User: How does a nanobody cover a patch of greasy side chains without stranding the polar and charged groups among them? That is the problem posed by this site on ribosomal protein bL21 from Planctomycetota.

Target: MYAIICDGGRQFKVEKDQLLDIDYRDTAETGDKIEFDRVLAIGGDAGLKLGQPTVSGAKVTASVVGLEKGEKIYIQKYRRRKNYDVRTGHRQKYTRIKIESIDG

Starting nanobody: QVQLQESGGGLVQAGGSLRLSCKASGITSSIYGMTWYRQAPGKERELVALIYSSGIRETVDSVKGRFTISRDNVQNTVYLEMNNLKPEDTAVYYCNARDLRRERDYWGQGTQVTVSS

Structure prediction before any mutation:
């Protein structure tokens, strides 16, 4: 049994106990509960149930695992100093969650 | 205004292939997915396949392995590749766009697919 949920304009295919990285939520702390009420579809052995646009009464519950950072990327800048380049590093932040239940 | 136009339907022999196209205009950022449905005579309209803006794709079991949904973002066109067609695939095929913010669907006029034995 799986669900397709909508968060931050993105769709995620999720199953119970799955770890998932979503857009960073600065208010989310480890152990916090998150509920996704915008469930777009429920699928599994019974077939695919598609919402219109969401599946009425369905929700996905998750718990926050913590902050995750993505791969470091570099933003190249040129400085007028003796053939040296300057690079600025950046890592995109994510909130890692565990899917606790899919109710549909 | 979201407008959808299906094309590519026709008459085909069993075992044959067709590619349906759905050209979309007026797509807004709140449109999160595109879907193919079909309706055979005397039956309810049924889901066939969907593709979300994230790239997630699903097909129903009855066409799994035979139909493939895809999208061309440059042309704002969604395709349904239909292979190994069977007489039971005979239906009017409808393209649908799904708007989460406005909580509504937009429909095309449909394209007829007829599979002869």
């Amino acid at each position: 049994m799986y669900a397709i949920i909508c968060d931050g304009g993105r769709q995620f295919k999720v199953e119970k106990d799955q770890l998932l990285d979503i857009d960073y939520r600065d208010t989310a702390e480890t152990g916090d509960k998150i509920e996704f009420d915008r469930v777009l579809a429920i699928g599994g052995d019974a077939g695919l149930k598609l919402g219109q646009p969401t599946v009425s009464g369905a929700k996905v519950t998750a718990s926050v695992v913590g902050l995750e950072k993505g791969e470091k990327i570099y933003i190249q800048k040129y400085r007028r100093r003796k053939n040296y380049d300057v690079r600025t590093g950046h890592r995109q932040k994510y909130t890692r969650i565990k899917i606790e239940s899919i109710d549909g | 205004q979201v407008q959808l136009q299906e094309s590519g339907g026709g008459l085909v022999q069993a075992g044959g292939s067709l590619r349906l196209s759905c050209k979309a205009s007026g797509i807004t950022s709140s449109i999160y997915g595109m879907t193919w449905y079909r309706q055979a005579p005397g039956k309810e309209r049924e889901l066939v396949a969907l593709i979300y803006s994230s790239g997630i794709r699903e097909t129903v079991d009855s066409v799994k392995g035979r139909f493939t949904i895809s999208r061309d973002n440059v042309q704002n066109t969604v395709y349904l590749e239909m292979n190994n067609l069977k007489p039971e695939d005979t239906a009017v095929y409808y393209c649908n766009a799904r708007d989460l913010r406005r909580e509504r669907d937009y429909w095309g006029q449909g394209t007829q697919v007829t599979v002869s034995s």

Model: The structures here are modelled, so every binding effect is a prediction. Numbering is sequential along each chain, and residues are the binder's unless marked as the target's. Initially, CDR2 meets the target's strands around Gln11, while CDR1 and CDR3 reach its Pro53 loop.

User: Does Ser54→Ala outperform the starting design?

Model: No, predicted binding is on par. This CDR2 residue loses its side-chain hydrogen bond to target Gln11 but keeps the backbone bond and packing, so the hydroxyl seems dispensable. The start remains the running best.

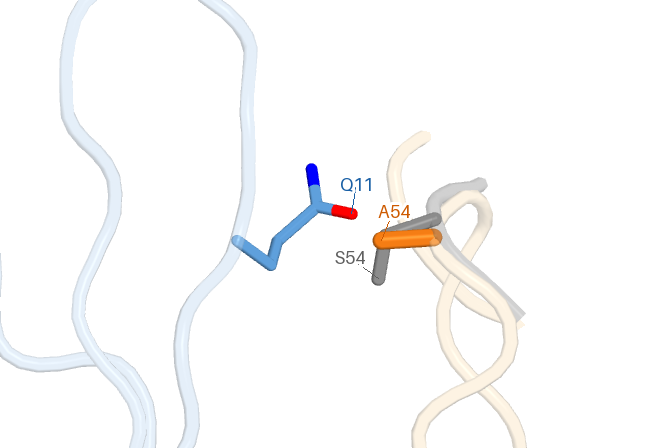
Ser54→Ala beside target Gln11, with the old side chain gray, the new orange and target residues blue. Here and below, any dashes link polar atoms that lie close in one sampled model; the text counts only contacts that most of the models share.

User: Do Tyr32→Phe and Tyr52→Phe together hurt binding?

Model: No, modelled binding is essentially unchanged, and neither is kept. In CDR1, Phe32 loses a hydrogen bond to the backbone of target Pro53. Both rings keep their packing, Phe52 against target Ile4, Gln11 and Leu40.

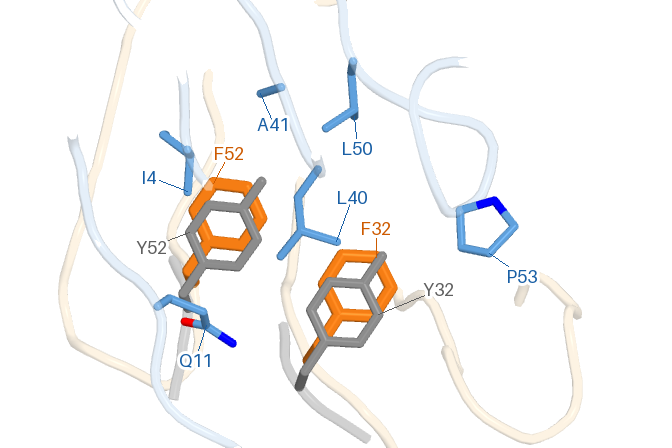
Tyr32→Phe and Tyr52→Phe near target Ile4, Gln11, Leu40 and Pro53.

User: Would Tyr52→Asp with Arg98→Glu be worth keeping?

Model: No, predicted binding declines sharply, and the model cannot place the binder reliably. Carboxylates replace Tyr52's ring and CDR3's Arg98, which lay against target Leu50. Burying charge on greasy surfaces is plausibly costly, though either substitution could be responsible.

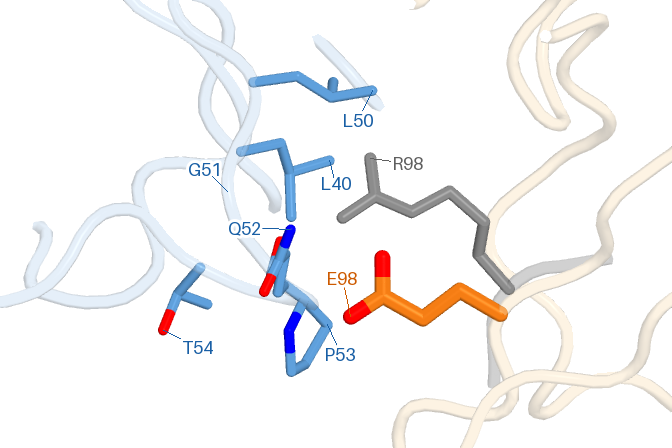
Arg98→Glu overlaid on the earlier pose, near target Leu50, Gly51 and Pro53.

User: Assume Tyr52→His, Ser54→Ala and Leu100→Glu are introduced. Is binding predicted to drop?

Model: Yes, steeply, with no dependable pose. Ala54 alone is tolerated, so suspicion falls on the other two: histidine is more polar than the ring it replaces, and glutamate removes a CDR3 leucine that rested on target Arg38 and Pro53.

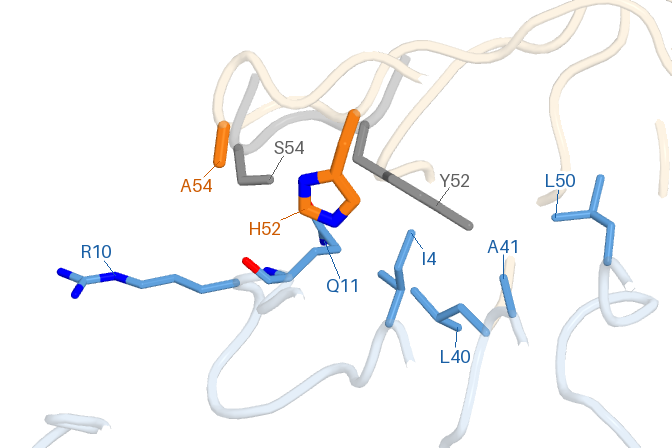
Tyr52→His and Ser54→Ala overlaid on the earlier pose, near target Ile4, Gln11 and Leu40.

User: What's the verdict on Ile56→Gln?

Model: Unfavourable, with much weaker predicted binding and an uncertain pose. Ile56 in CDR2 lies against target Gln11, Phe12 and Lys13. That stretch of strand apparently suits a branched hydrocarbon better than a flexible amide.

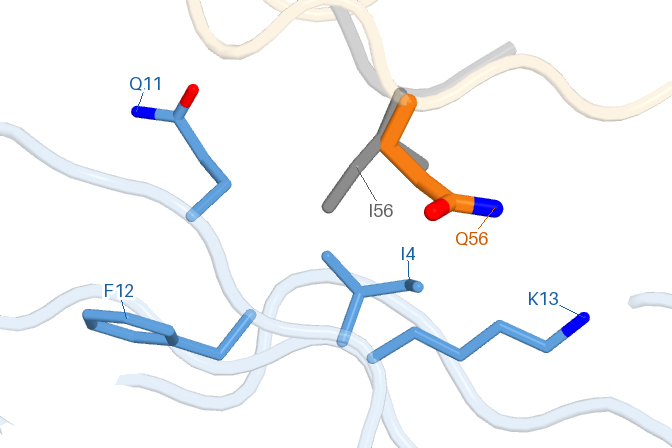
Ile56→Gln beside target Ile4, Gln11, Phe12 and Lys13.

User: Before I order Ile56→Met with Glu58→Val, do they hurt binding?

Model: Yes, predicted binding suffers, and no trustworthy pose emerges. Valine cannot reproduce Glu58's hydrogen bond to target Tyr2 or its salt bridge with target Lys13, while methionine lacks isoleucine's branching. Their effects can't be separated.

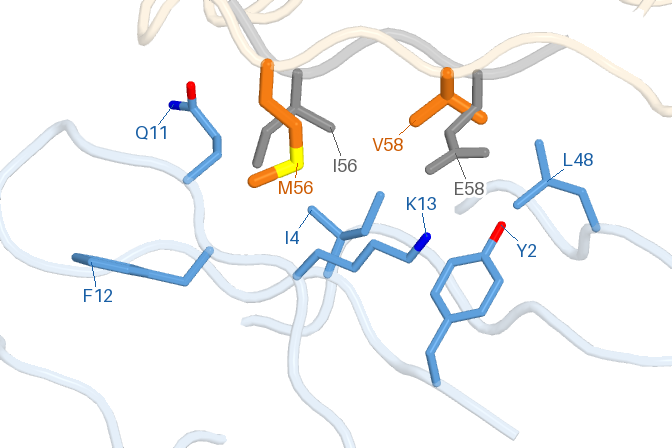
Ile56→Met and Glu58→Val near target Tyr2, Phe12 and Lys13.

User: Does Arg98→Met outperform the running best?

Model: Yes, it is predicted to, and it becomes the running best. Methionine still contacts target Leu50 but loses arginine's hydrogen bond to the backbone of target Gly51, and Ser53 and Leu100 also shed contacts. Those losses don't explain the gain; perhaps an uncharged chain sits more comfortably beside leucine.

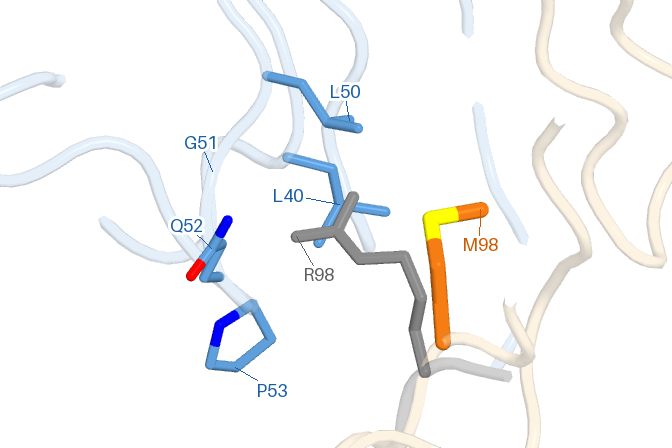
Arg98→Met near target Leu50, Gly51 and Pro53.

User: Does Tyr52→Phe on its own hurt binding?

Model: No, it helps in the prediction and is carried forward. The ring touches the same target residues, Ile4, Gln11 and Leu40. The hydroxyl had no hydrogen-bond partner on the target, so removing it may make burial cheaper. The earlier, neutral pairing differed in having Phe32 and Arg98.

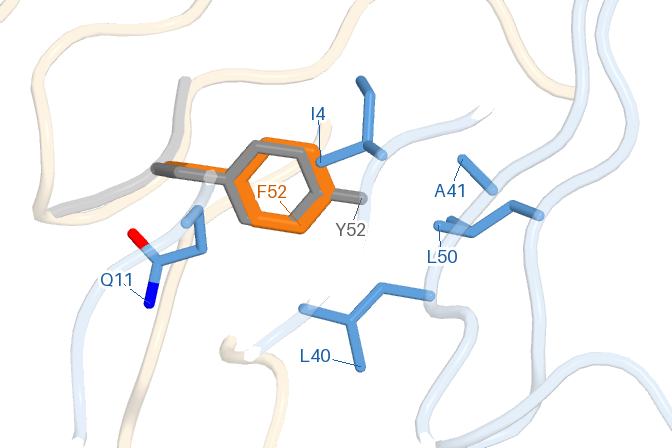
Tyr52→Phe against target Ile4, Gln11 and Leu40.

User: Would Ile31→Asn with Arg101→Asp be worth keeping?

Model: Yes, modelled binding improves, and both join the running best. Ile31 in CDR1 had no steady contact, whereas Asn31 touches target Gly9 and hydrogen-bonds to target Gln11. CDR3's position 101 makes no lasting contact either way. Leu100 gains a backbone bond to target Arg38 and packing on target Leu40, Met98 shifts from target Leu50 to Pro53, and Tyr32 loses packing. Neither substitution can take sole credit.

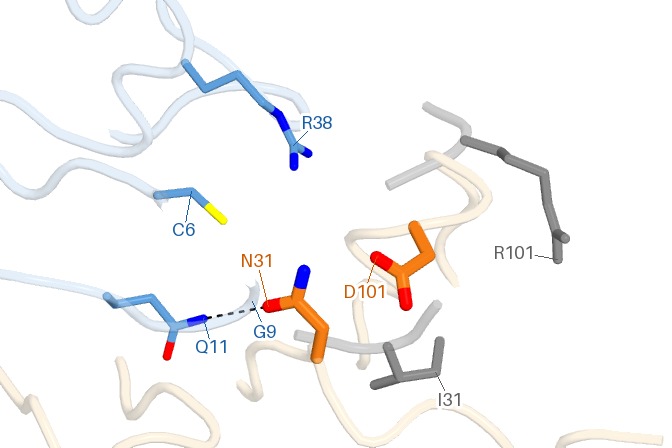
Ile31→Asn and Arg101→Asp near target Gly9, Gln11 and Arg38, with the old binder overlaid on the new pose.

User: With Phe52→Thr, Ser53→Met and Leu100→Val, is binding predicted to drop?

Model: Yes, heavily, and the pose becomes unreliable. Both side chains covering target Leu40 shrink, and Ser53 loses the hydroxyl available to target Gln11. Any of these could contribute.

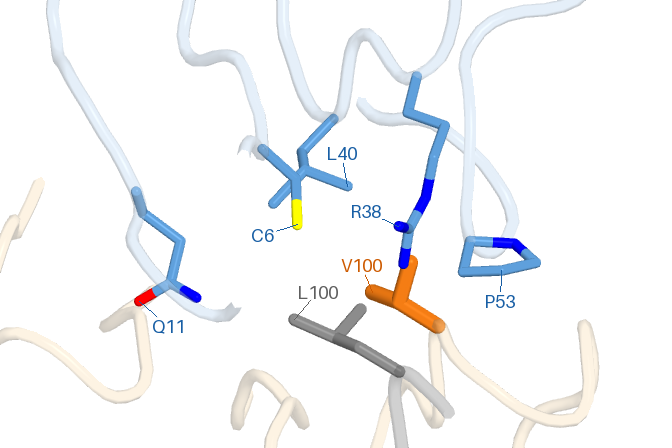
Leu100→Val near target Arg38, Leu40 and Pro53.

User: What's the verdict on Ser54→Tyr, Leu100→Ile and Asp105→Phe?

Model: Neutral in the prediction, so none is adopted. Tyr54 lies against target Arg10 and Gln11, CDR3's Phe105 meets target Gln52 and Pro53, and Asp101 gains a salt bridge with target Arg38. Ile100 still covers target Leu40, but its backbone bond goes, as does position 54's side-chain bond. Gains and losses may cancel.

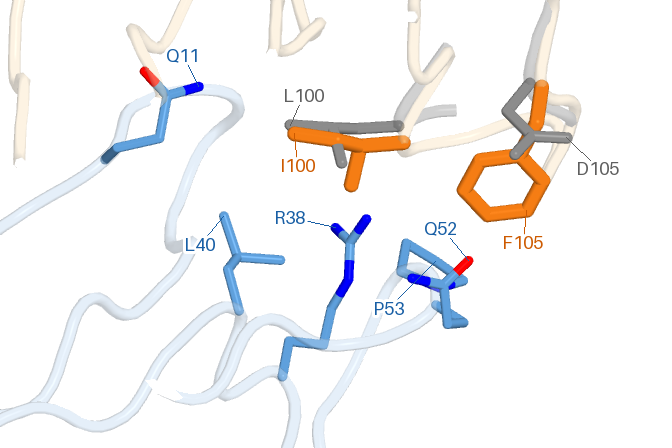
Leu100→Ile and Asp105→Phe near target Leu40, Gln52 and Pro53.

User: Before I order Leu100→Asn with Asp105→Arg, do they hurt binding?

Model: Yes, predicted binding suffers greatly. Asn100 keeps the backbone bond to target Arg38 but leaves target Leu40. Arg105 hydrogen-bonds to target Gln52, which aspartate only grazed. Lost hydrophobic cover is a likely cause, although the added positive charge may also matter.

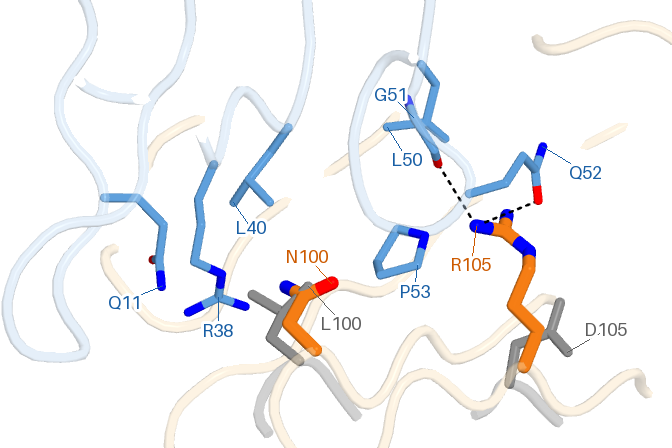
Leu100→Asn and Asp105→Arg near target Arg38, Leu40 and Gln52.

User: Does Ser54→Gly outperform the running best?

Model: No, computed binding is on par, and serine stays. Glycine retains only the backbone bond to target Gln11. Alanine and tyrosine kept that bond too, suggesting the main chain does the work here.

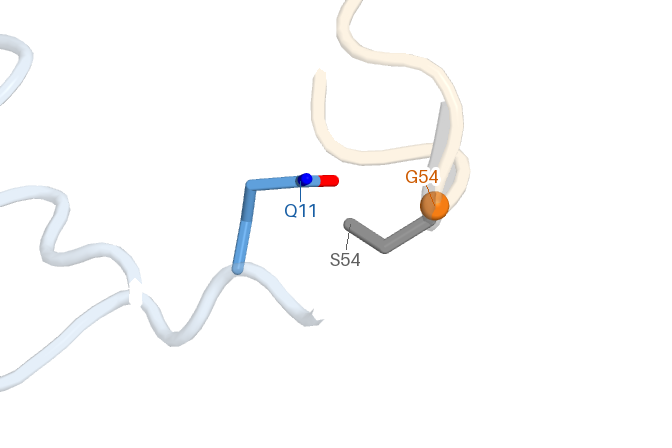
Ser54→Gly beside target Gln11.

User: Does Gly33→Val hurt binding?

Model: No, predicted binding is essentially unchanged, and the running best stands. Neither residue at this CDR1 position steadily touches the target, though Asn31 loses contact with target Gly9.

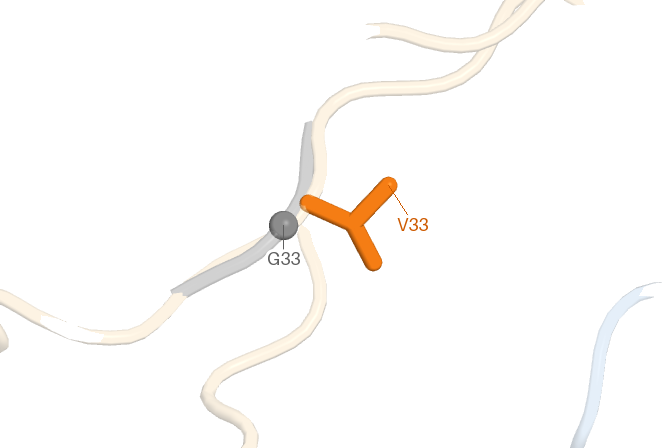
Gly33→Val, with no target residue close enough to be drawn.

User: Would Gly33→Val, Ser54→Gly and Asp105→Ser together be worth keeping?

Model: Yes, predicted binding improves, and all three enter the running best. Gly54 keeps its backbone bond, Val33 and Ser105 make no steady contact, Asn31 leaves target Gly9, and Glu58 gains packing on target Leu48. The first two substitutions are neutral singly, pointing to Ser105 or the combination, but the contacts offer little explanation.

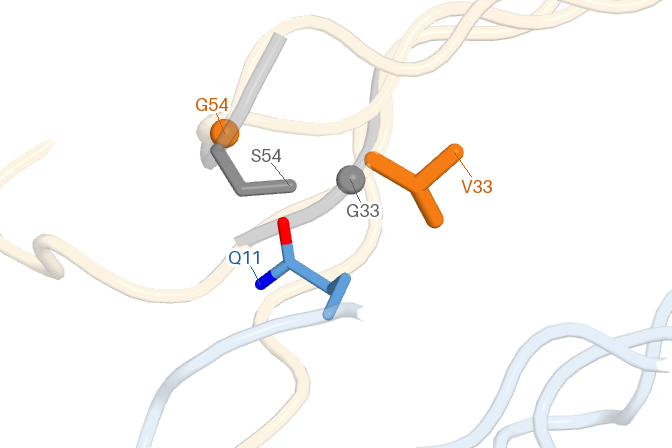
Ser54→Gly and Gly33→Val, with target Gln11.

User: Assume Glu58→Asp is introduced. Is binding predicted to drop?

Model: Yes, it is predicted to drop, so glutamate stays. Aspartate still hydrogen-bonds to target Tyr2 and touches target Leu48, but loses the packing on Tyr2 and the salt bridge with target Lys13. The charge is the same, so the shorter reach probably matters.

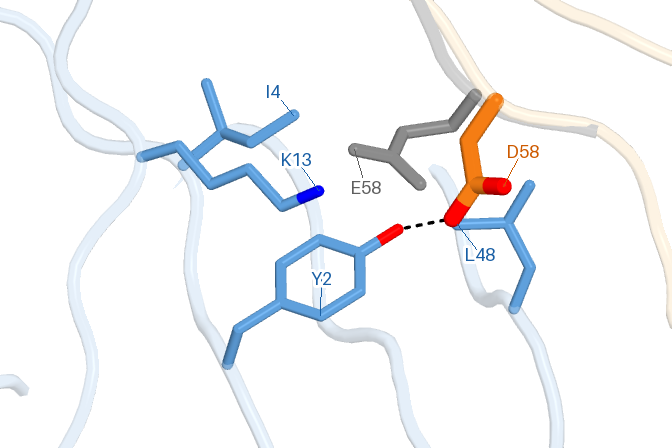
Glu58→Asp near target Tyr2, Lys13 and Leu48.

User: Which design is best overall?

Model: The one carrying Ile31→Asn, Gly33→Val, Tyr52→Phe, Ser54→Gly, Arg98→Met, Arg101→Asp and Asp105→Ser. It is predicted to bind far better than the start, with moderate confidence in its interface.

Final nanobody: QVQLQESGGGLVQAGGSLRLSCKASGITSSNYVMTWYRQAPGKERELVALIFSGGIRETVDSVKGRFTISRDNVQNTVYLEMNNLKPEDTAVYYCNAMDLDRERSYWGQGTQVTVSS

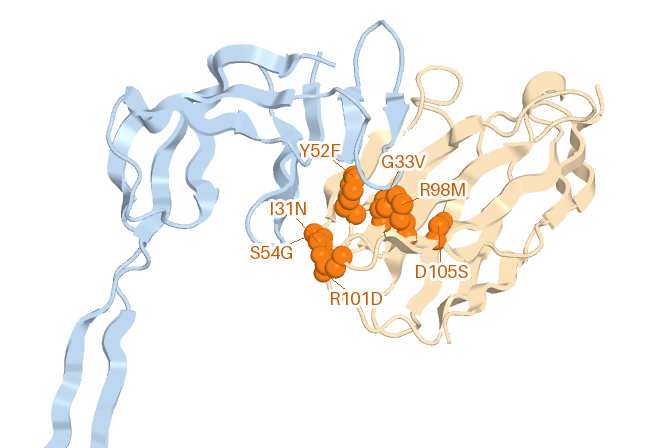
The final complex, with the target pale blue, the binder pale orange and the side chains that differ from the start as orange spheres.

User: What does this target want from a binder?

Model: The predictions favor a hydrophobic core: Phe52 over target Ile4 and Leu40, Ile56 along the target's Gln11–Lys13 strand, Leu100 on target Leu40, and uncharged Met98 by target Pro53. Binder Leu47 and Leu50 cover target Leu48 and Leu50, though neither is varied here.

Around that core, they favor Asn31, Ser53 and the backbone of position 54 hydrogen-bonding to target Gln11, plus a glutamate at 58 long enough to reach target Lys13. The side chain at 54 can vary.

They argue against glutamine at 56 and shortening Glu58. Polar or smaller replacements at 52 and 100 also look risky, although that evidence comes only from combined substitutions.